# Reshaping an antibody against a ferredoxin domain, swap by swap

The starting design is an antibody Fv that sits against the C-terminal helix and tail of a (2Fe-2S) ferredoxin domain-containing protein from Alphaproteobacteria. All structures and binding effects here are computed, not measured.

Target: MSEKPIKRVKADWAEVVLVCRKCSKKLKGGFGENGDQKLAKALRRALGAKGAGRKAASGVIEVDCLDVCPKGAVVAVRASAPGDWAVVPRGATISAVIESLGLAER

Starting design: VH: EVQLVQSGAEVKKPGESLKISCKGSGYTGKITYDGWVRQMPGKGLEWMGIIWFWDSYKRYSPSFQGQVTISADKSISTAYLQWSSLKASDTAMYYCARRRISLSPKPDNYYWGQGTLVTVSS VL: QSVLTQPPSVSGAPGQRVTISCTGSSSFKNISFNVHWYQQLPGTAPKLLIYGNDNRPSGVPDRFSGSKSGTSASLAITGLQSEDEADYYCQSRDYSNIDRVFGGGTKLTVL

The predicted pose of the binder on its target:
């Protein structure tokens, strides 16, 4: 019995942002113009990634707990800089988050 | 095609106020920031600070914090650089540099204005 | 401020290869920061030459190339031409301040 090959699927992602799911659930929003969006949703909207899937320029993915668990904040990581984690407080503007993560460098 | 047009050259005396502008034409993007760059006569480029049009979030380079005011009017795609009291040492060329965040990480995200020469002398 | 150090000048004859270095200080860590290069012809605004360390914008000749290793970056120009005579600036961001910083600039002279 031969092994099945590992297949590939093309995606346009040039960058990936990881957002702590547990932090986001605890905040129940806290971002966006009305303060009612989760950070990942607000980032997808700002980066033009909402609804685009693998055709987006960047992926924004919620991940399991990153073991920082900050009060009133969400941990976010730019995958191309995996050792540099941002602790994003409730109410931070999305422009401030983009600057802090260095996403405007692209 | 995005074009950045800066306000004209200025000749001022020390102590006077000044507000110069950088207007984008053909620009319709929602996620954009404008950065300001100083170039003193015969010297290199110095980053002064930025403003995001979307939410007016701004940051200053430490050397310029408290020395200038950066602002924007997103309804007319215009950023401003402002002094409350000019010094002779403010004599320089001032460029705006604008970046658009898009779905495509392409170099069409980087634009420069033509520069505004500011001369401050007694 | 010399967080990004460039040689003040470089020179080369037409057709030759020159390189311009951009070296970060020990506090300028390479964990997330791309290096961009700008060309400034006399009397004109800077022009984007290389972005994201090694990407060339449309309209920039392929004789311009960039590279980066650790806290050091390099711009290479091959097949040097008289119109390449200009000032060249690297630009990146400070590790802990997320602020943008230019190198001191390099004047390229074509002999």
């Amino acid at each position: 019995m031969s092994e099945k090959p590992i297949k590939r699927v093309k995606a346009d992602w040039a960058e990936v942002v990881l957002v702590c799911r547990k932090c986001s659930k605890k905040l129940k929003g806290g971002f966006g113009e009305n303060g009612d969006q989760k950070l990942a949703k607000a980032l997808r909207r700002a980066l033009g990634a909402k609804g685009a899937g693998r055709k987006a320029a960047s992926g924004v993915i919620e991940v399991d707990c990153l073991d920082v668990c900050p009060k009133g904040a969400v941990v976010a990581v730019r995958a191309s800089a995996p050792g540099d984690w941002a602790v994003v407080p409730r109410g931070a503007t999305i422009s401030a988050v983009i600057e802090s993560l260095g996403l405007a460098e692209r | 095609e995005v074009q950045l047009v800066q306000s004209g050259a200025e000749v001022k005396k020390p102590g006077e106020s000044l507000k110069i502008s950088c207007k984008g034409s053909g620009y319709t993007g929602k996620i954009t920031y404008d950065g300001w760059v100083r170039q003193m006569p015969g010297k290199g480029l110095e980053w002064m600070g930025i403003i995001w049009f979307w939410d007016s979030y701004k940051r200053y380079s430490p050397s310029f914090q408290g020395q200038v005011t950066i602002s924007a009017d997103k309804s007319i795609s215009t950023a401003y650089l402002q002094w409350s009291s000019l010094k002779a040492s403010d004599t320089a060329m001032y460029y705006c540099a604008r970046r658009r965040i898009s779905l495509s990480p392409k170099p069409d995200n980087y634009y420069w204005g033509q520069g505004t020469l500011v001369t401050v002398s007694s | 401020q010399s967080v990004l150090t460039q040689p003040p000048s470089v020179s080369g004859a037409p057709g030759q290869r020159v390189t311009i270095s951009c070296t970060g200080s020990s506090s300028f860590k390479n964990i997330s920061f791309n290096v961009h290069w700008y060309q400034q012809l006399p009397g004109t605004a800077p022009k984007l030459l290389i972005y994201g360390n090694d990407n060339r914008p449309s309209g920039v000749p392929d004789r311009f190339s960039g590279s980066k290793s650790g806290t050091s970056a390099s711009l290479a120009i091959t097949g040097l031409q008289s119109e390449d005579e200009a000032d060249y600036y690297c630009q990146s961001r400070d590790y802990s301040n997320i602020d943008r910083v230019f190198g001191g600039g390099t004047k390229l002279t074509v002999l």

Numbering is sequential along each chain. Antibody residues carry HC (heavy chain) or LC (light chain), and the others are the target's. CDR-H2 lies along the helix around S95 and E99, CDR-L3 also reaches E99, and CDR-H3 meets the tail at A104 to R106. This design is the current lead until another beats it.

## 1. HC D55N

Q: HC D55, in CDR-H2, hydrogen-bonds to S95. What happens with asparagine?

A: Predicted binding is sharply reduced, and no reliable pose emerges. The side chains are similar in shape, so the negative charge probably matters.

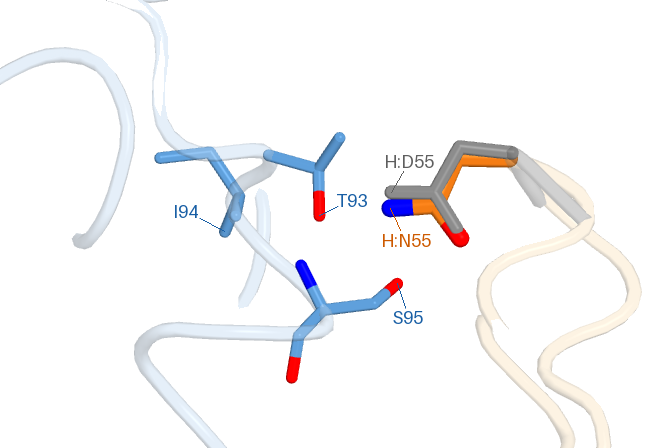
HC D55N overlaid on the earlier pose near T93, I94 and S95, with the old side chain gray, the new one orange and target residues blue. Only one of the repeated predictions is pictured each time, with dashes for its possible hydrogen bonds; a bond that most other predictions lack is treated as absent in the text.

## 2. LC R93K

Q: LC R93, in CDR-L3, forms salt bridges with E99 and E105. How does lysine compare?

A: The swap is predicted to be tolerated. Lysine keeps the bridge to E99 but loses the one to E105, which seems dispensable here.

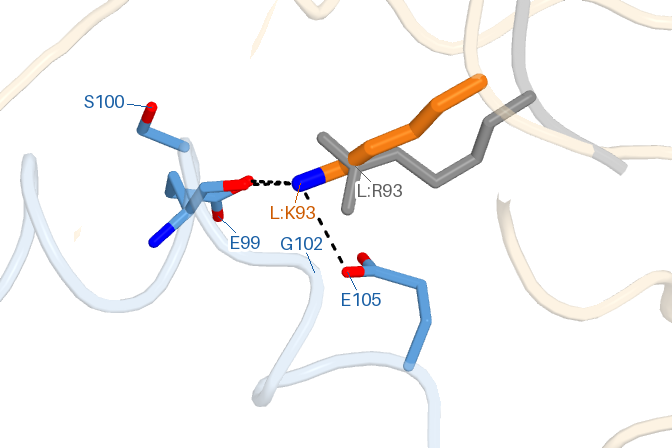
LC R93K beside E99 and E105.

## 3. HC D55L

Q: What if leucine replaces HC D55, the hydrogen-bond partner of S95?

A: This design comes out far behind in the prediction, with no settled pose. Leucine offers neither charge nor side-chain hydrogen bonds, a likely mismatch for this polar spot.

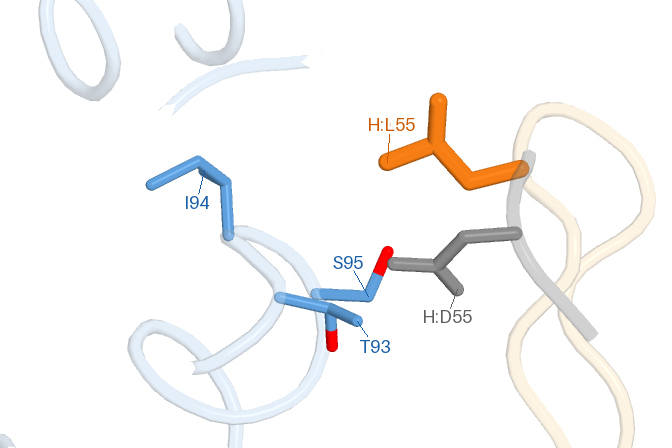
HC D55L near T93, I94 and S95.

## 4. HC S104E

Q: HC S104, in CDR-H3, only grazes A57. What does glutamate do?

A: Predicted binding is essentially unchanged. Glutamate also just brushes A57, suggesting room for a longer side chain.

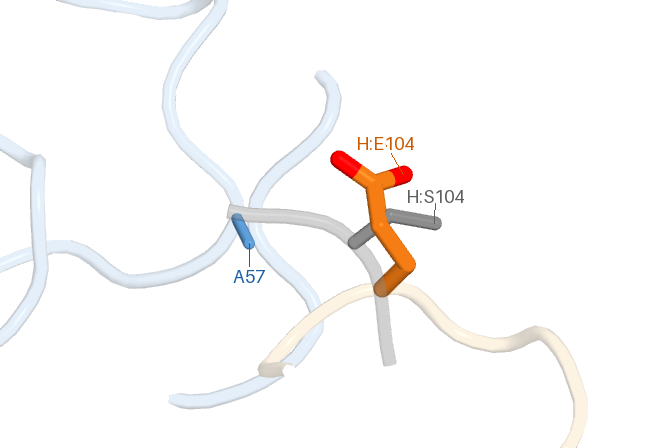
HC S104E beside A57.

## 5. HC I31M, HC Y33Q and LC I98L

Q: In CDR-H1, HC I31 touches A46 and HC Y33 touches A104, while LC I98 in CDR-L3 meets E99 and S100. What if all three change?

A: Together they are predicted to be tolerated. Methionine shifts to target I98, glutamine hydrogen-bonds to E99, leucine keeps only S100, and HC W52 loses A104. Gains and losses may cancel.

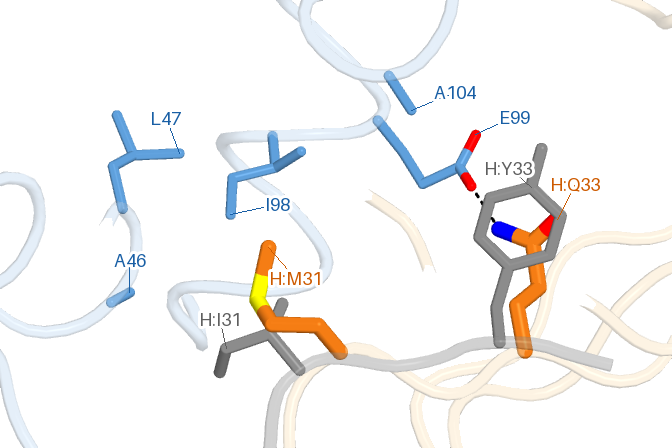
HC Y33Q and HC I31M among target A46, I98, E99 and A104.

## 6. LC R93H

Q: LC R93 pairs with E99 and E105. How does mostly neutral histidine fare?

A: It comes out about level in the prediction. The salt bridges go, though histidine still touches E105. New bonds elsewhere, from HC Y110 to E105 and LC K29 to D84, may compensate.

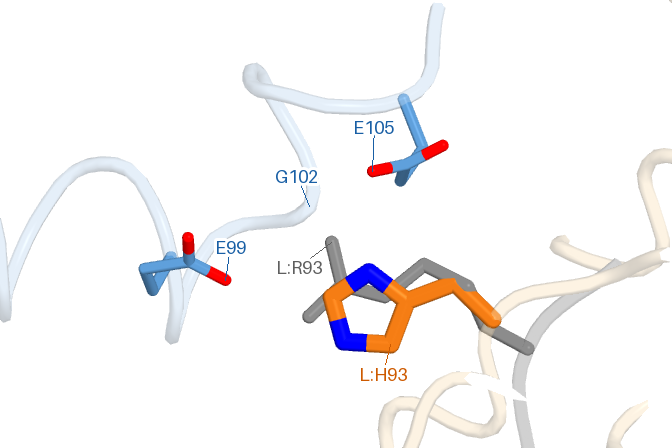
LC R93H near E99, G102 and E105.

## 7. HC W54V

Q: HC W54, in CDR-H2, rests against A46 and I94. What follows from shrinking it to valine?

A: Little change in affinity is expected. Valine merely skims S95, so tryptophan's contacts apparently bring little net benefit.

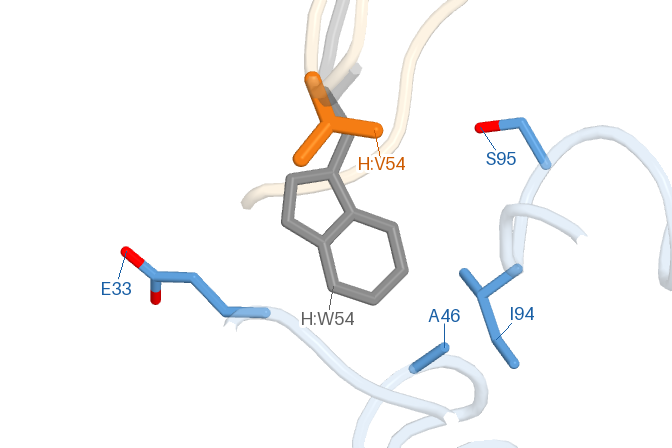
HC W54V near A46, I94 and S95.

## 8. LC F33L

Q: LC F33, in CDR-L1, has no consistent target contact. What does leucine change?

A: The swap is predicted to be damaging, and the pose becomes uncertain. Direct contacts do not explain this.

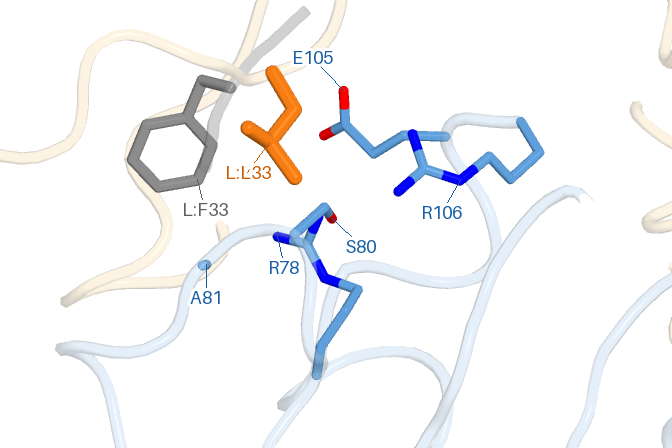
LC F33L overlaid on the earlier pose near R78, A81 and E105.

## 9. LC I98L

Q: LC I98 lies against E99 and S100. How does leucine do on its own?

A: Predicted binding is about the same. Leucine retains only S100, while LC H36 gains a hydrogen bond to the E105 backbone. Either branching pattern seems to fit.

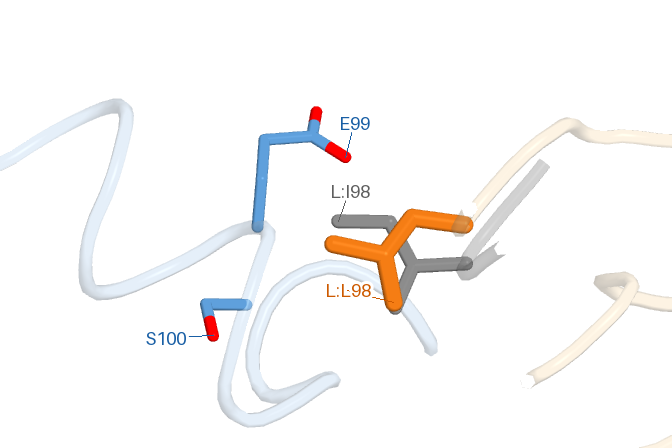
LC I98L beside E99 and S100.

## 10. LC R100N

Q: LC R100, in CDR-L3, forms a salt bridge with E99. What about asparagine?

A: This is expected to reduce affinity, and no dependable pose results. A short, neutral side chain cannot make that bridge, which is the likely cost.

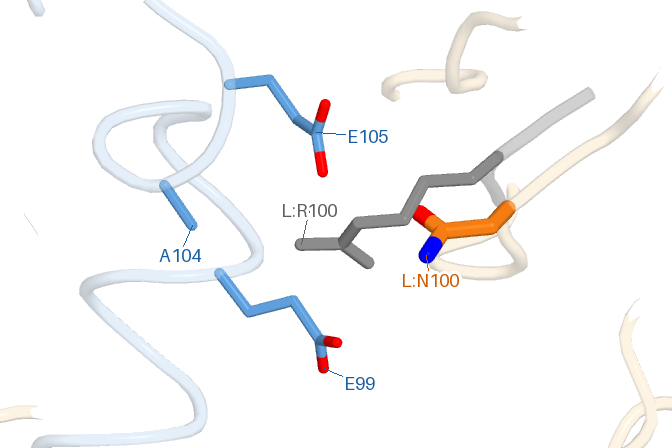
LC R100N near E99, A104 and E105.

## 11. HC Y33W, HC L103I and LC R100K

Q: HC Y33 touches A104, HC L103 in CDR-H3 touches A57, and LC R100 pairs with E99. What if each becomes a chemical relative?

A: The design comes out behind in the prediction, its placement unclear. Shape or reach may matter, but no single swap can be blamed.

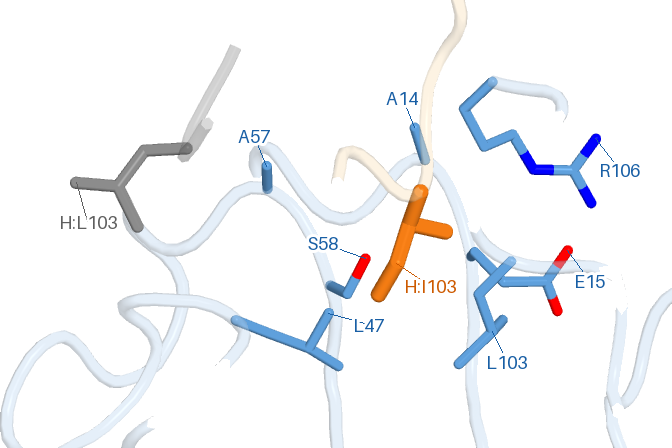
HC L103I overlaid on the earlier pose near target L47, A57 and L103.

## 12. HC W54Y

Q: HC W54 contacts A46 and I94. How does tyrosine compare?

A: Predicted binding is improved, and this becomes the current lead. Tyrosine keeps A46, while neighboring HC D55 gains a hydrogen bond to the I94 backbone. Since valine brings no gain, the benefit may come from trimming bulk while still reaching A46.

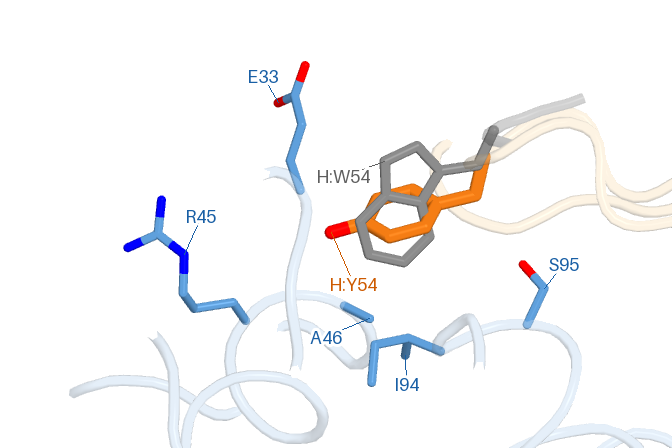
HC W54Y near A46, I94 and S95.

## 13. HC W52Y

Q: HC W52, in CDR-H2, covers target S95, I98, E99 and A104. What does tyrosine do here?

A: The swap is predicted to be advantageous and joins HC W54Y in the current lead. The ring keeps S95 and E99 and hydrogen-bonds to the latter, while HC I31 picks up target I98. A hydroxyl plausibly suits the glutamate.

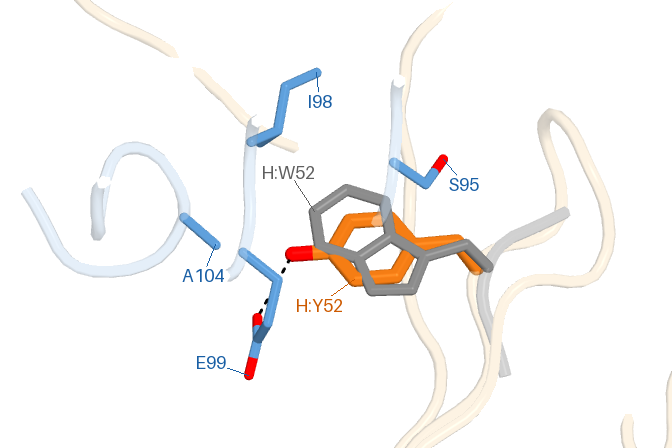
HC W52Y among target S95, I98, E99 and A104.

## 14. HC Y52T, HC L103Y and HC S104V

Q: HC Y52 meets S95 and E99, HC L103 nestles among target L47, A57, S58 and L103, and HC S104 grazes A14 and A57. How do these swaps combine?

A: Predicted binding is greatly reduced. The new tyrosine keeps leucine's partners and valine brushes A57, but threonine loses E99, and LC R100 loses a salt bridge with E105. Those losses are plausible causes, though no swap is isolated.

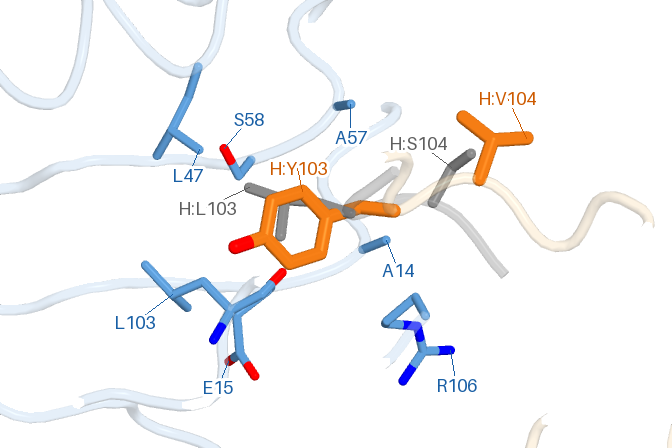
HC L103Y and HC S104V near target L47, A57, S58 and L103.

## 15. HC D55T, HC Y57F and LC Y95E

Q: HC D55 bonds to I94 and S95, HC Y57 lies over S95, A96 and E99, and LC Y95 in CDR-L3 meets R78 and D84. What happens when all change?

A: The combination is predicted to be strongly damaging. Phenylalanine preserves the ring contacts, but glutamate loses steady contact with the target. Threonine still bonds to S95 yet gives up the backbone hydrogen bonds. That fits a need for aspartate, although the other swaps may contribute.

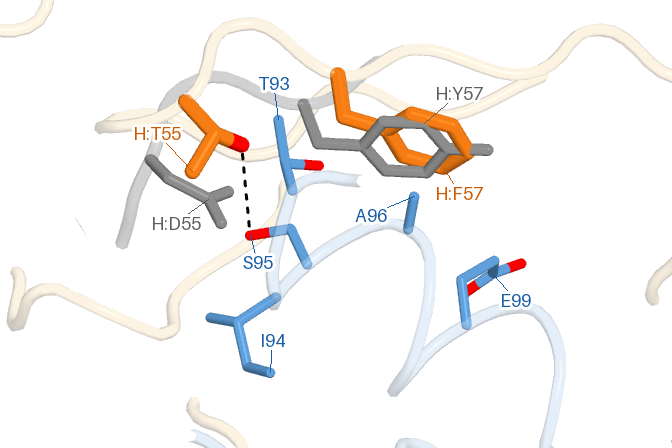
HC Y57F and HC D55T along I94, S95, A96 and E99.

## 16. HC Y57R

Q: HC Y57, in CDR-H2, spans S95, A96 and E99. How does arginine fare?

A: It falls far behind in the prediction, without a trustworthy pose. Despite the nearby glutamate, this helix face seems to prefer a flat ring to a flexible positive charge.

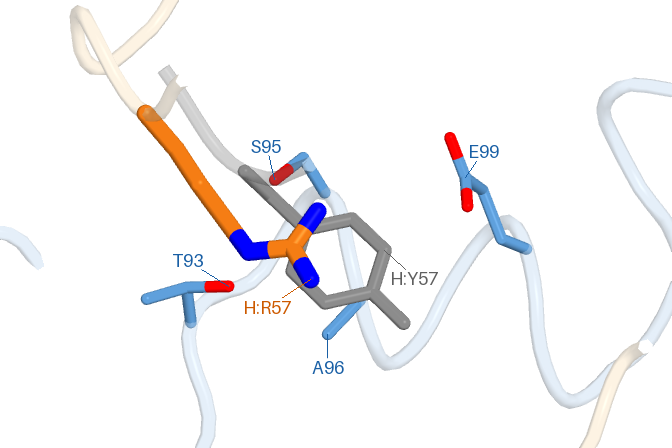
HC Y57R near S95, A96 and E99.

## 17. HC I31M, HC P105K and LC R93F

Q: HC I31 touches target A46 and I98, HC P105 in CDR-H3 grazes A14, and LC R93 pairs with E99 and touches E105. What do these swaps do together?

A: They are expected to enhance affinity, and all enter the current lead. Methionine keeps the same partners, and phenylalanine lies against E99, G102 and E105. Lysine contacts D12, W13 and A14, with a backbone-to-backbone hydrogen bond to D12. Replacing proline frees a backbone NH and may help the loop settle, but the credit cannot be divided.

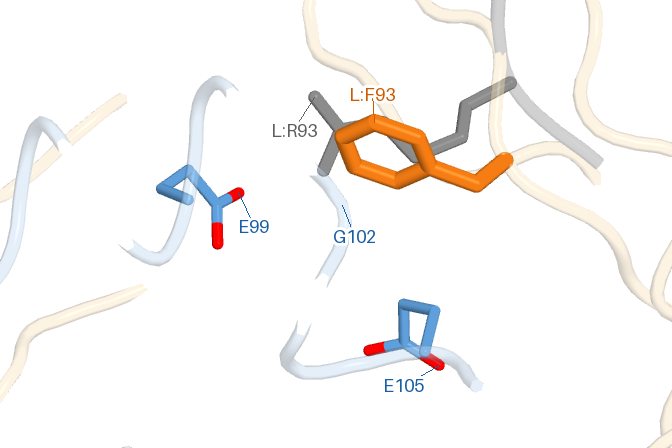
LC R93F against E99, G102 and E105.

## The final design and what this target wants

Design 17 is the overall best, far ahead of the start in the prediction. It carries HC I31M, HC W52Y, HC W54Y, HC P105K and LC R93F.

Final design: VH: EVQLVQSGAEVKKPGESLKISCKGSGYTGKMTYDGWVRQMPGKGLEWMGIIYFYDSYKRYSPSFQGQVTISADKSISTAYLQWSSLKASDTAMYYCARRRISLSKKPDNYYWGQGTLVTVSS VL: QSVLTQPPSVSGAPGQRVTISCTGSSSFKNISFNVHWYQQLPGTAPKLLIYGNDNRPSGVPDRFSGSKSGTSASLAITGLQSEDEADYYCQSFDYSNIDRVFGGGTKLTVL

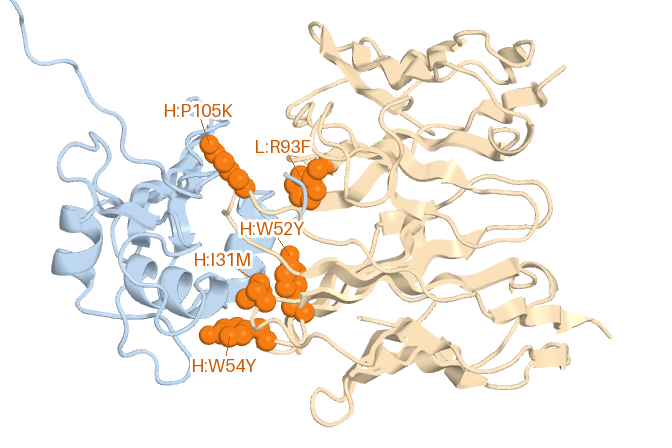
The final complex, with the target pale blue, the antibody pale orange and side chains that differ from the start as orange spheres.

Along the target helix, the predictions favor tyrosines at HC 52, HC 54 and HC 57, with aspartate at HC 55. That aspartate sits at the helix's start, where exposed backbone NH groups typically welcome a negative charge.

The acidic E99 and E105 are met by arginines at LC 100 and HC 99, though the latter is never varied. Positive charge appears optional at LC 93, where the best design has phenylalanine. That design also has methionine at HC 31 against a hydrophobic patch and lysine at HC 105 against the D12 to A14 loop, but these three are favored only as a set.

The predictions argue against replacing HC D55 with a neutral residue, putting arginine at HC 57, or trading LC R100 for a short, uncharged side chain. They also favor keeping LC F33, even though it makes no steady contact with the target.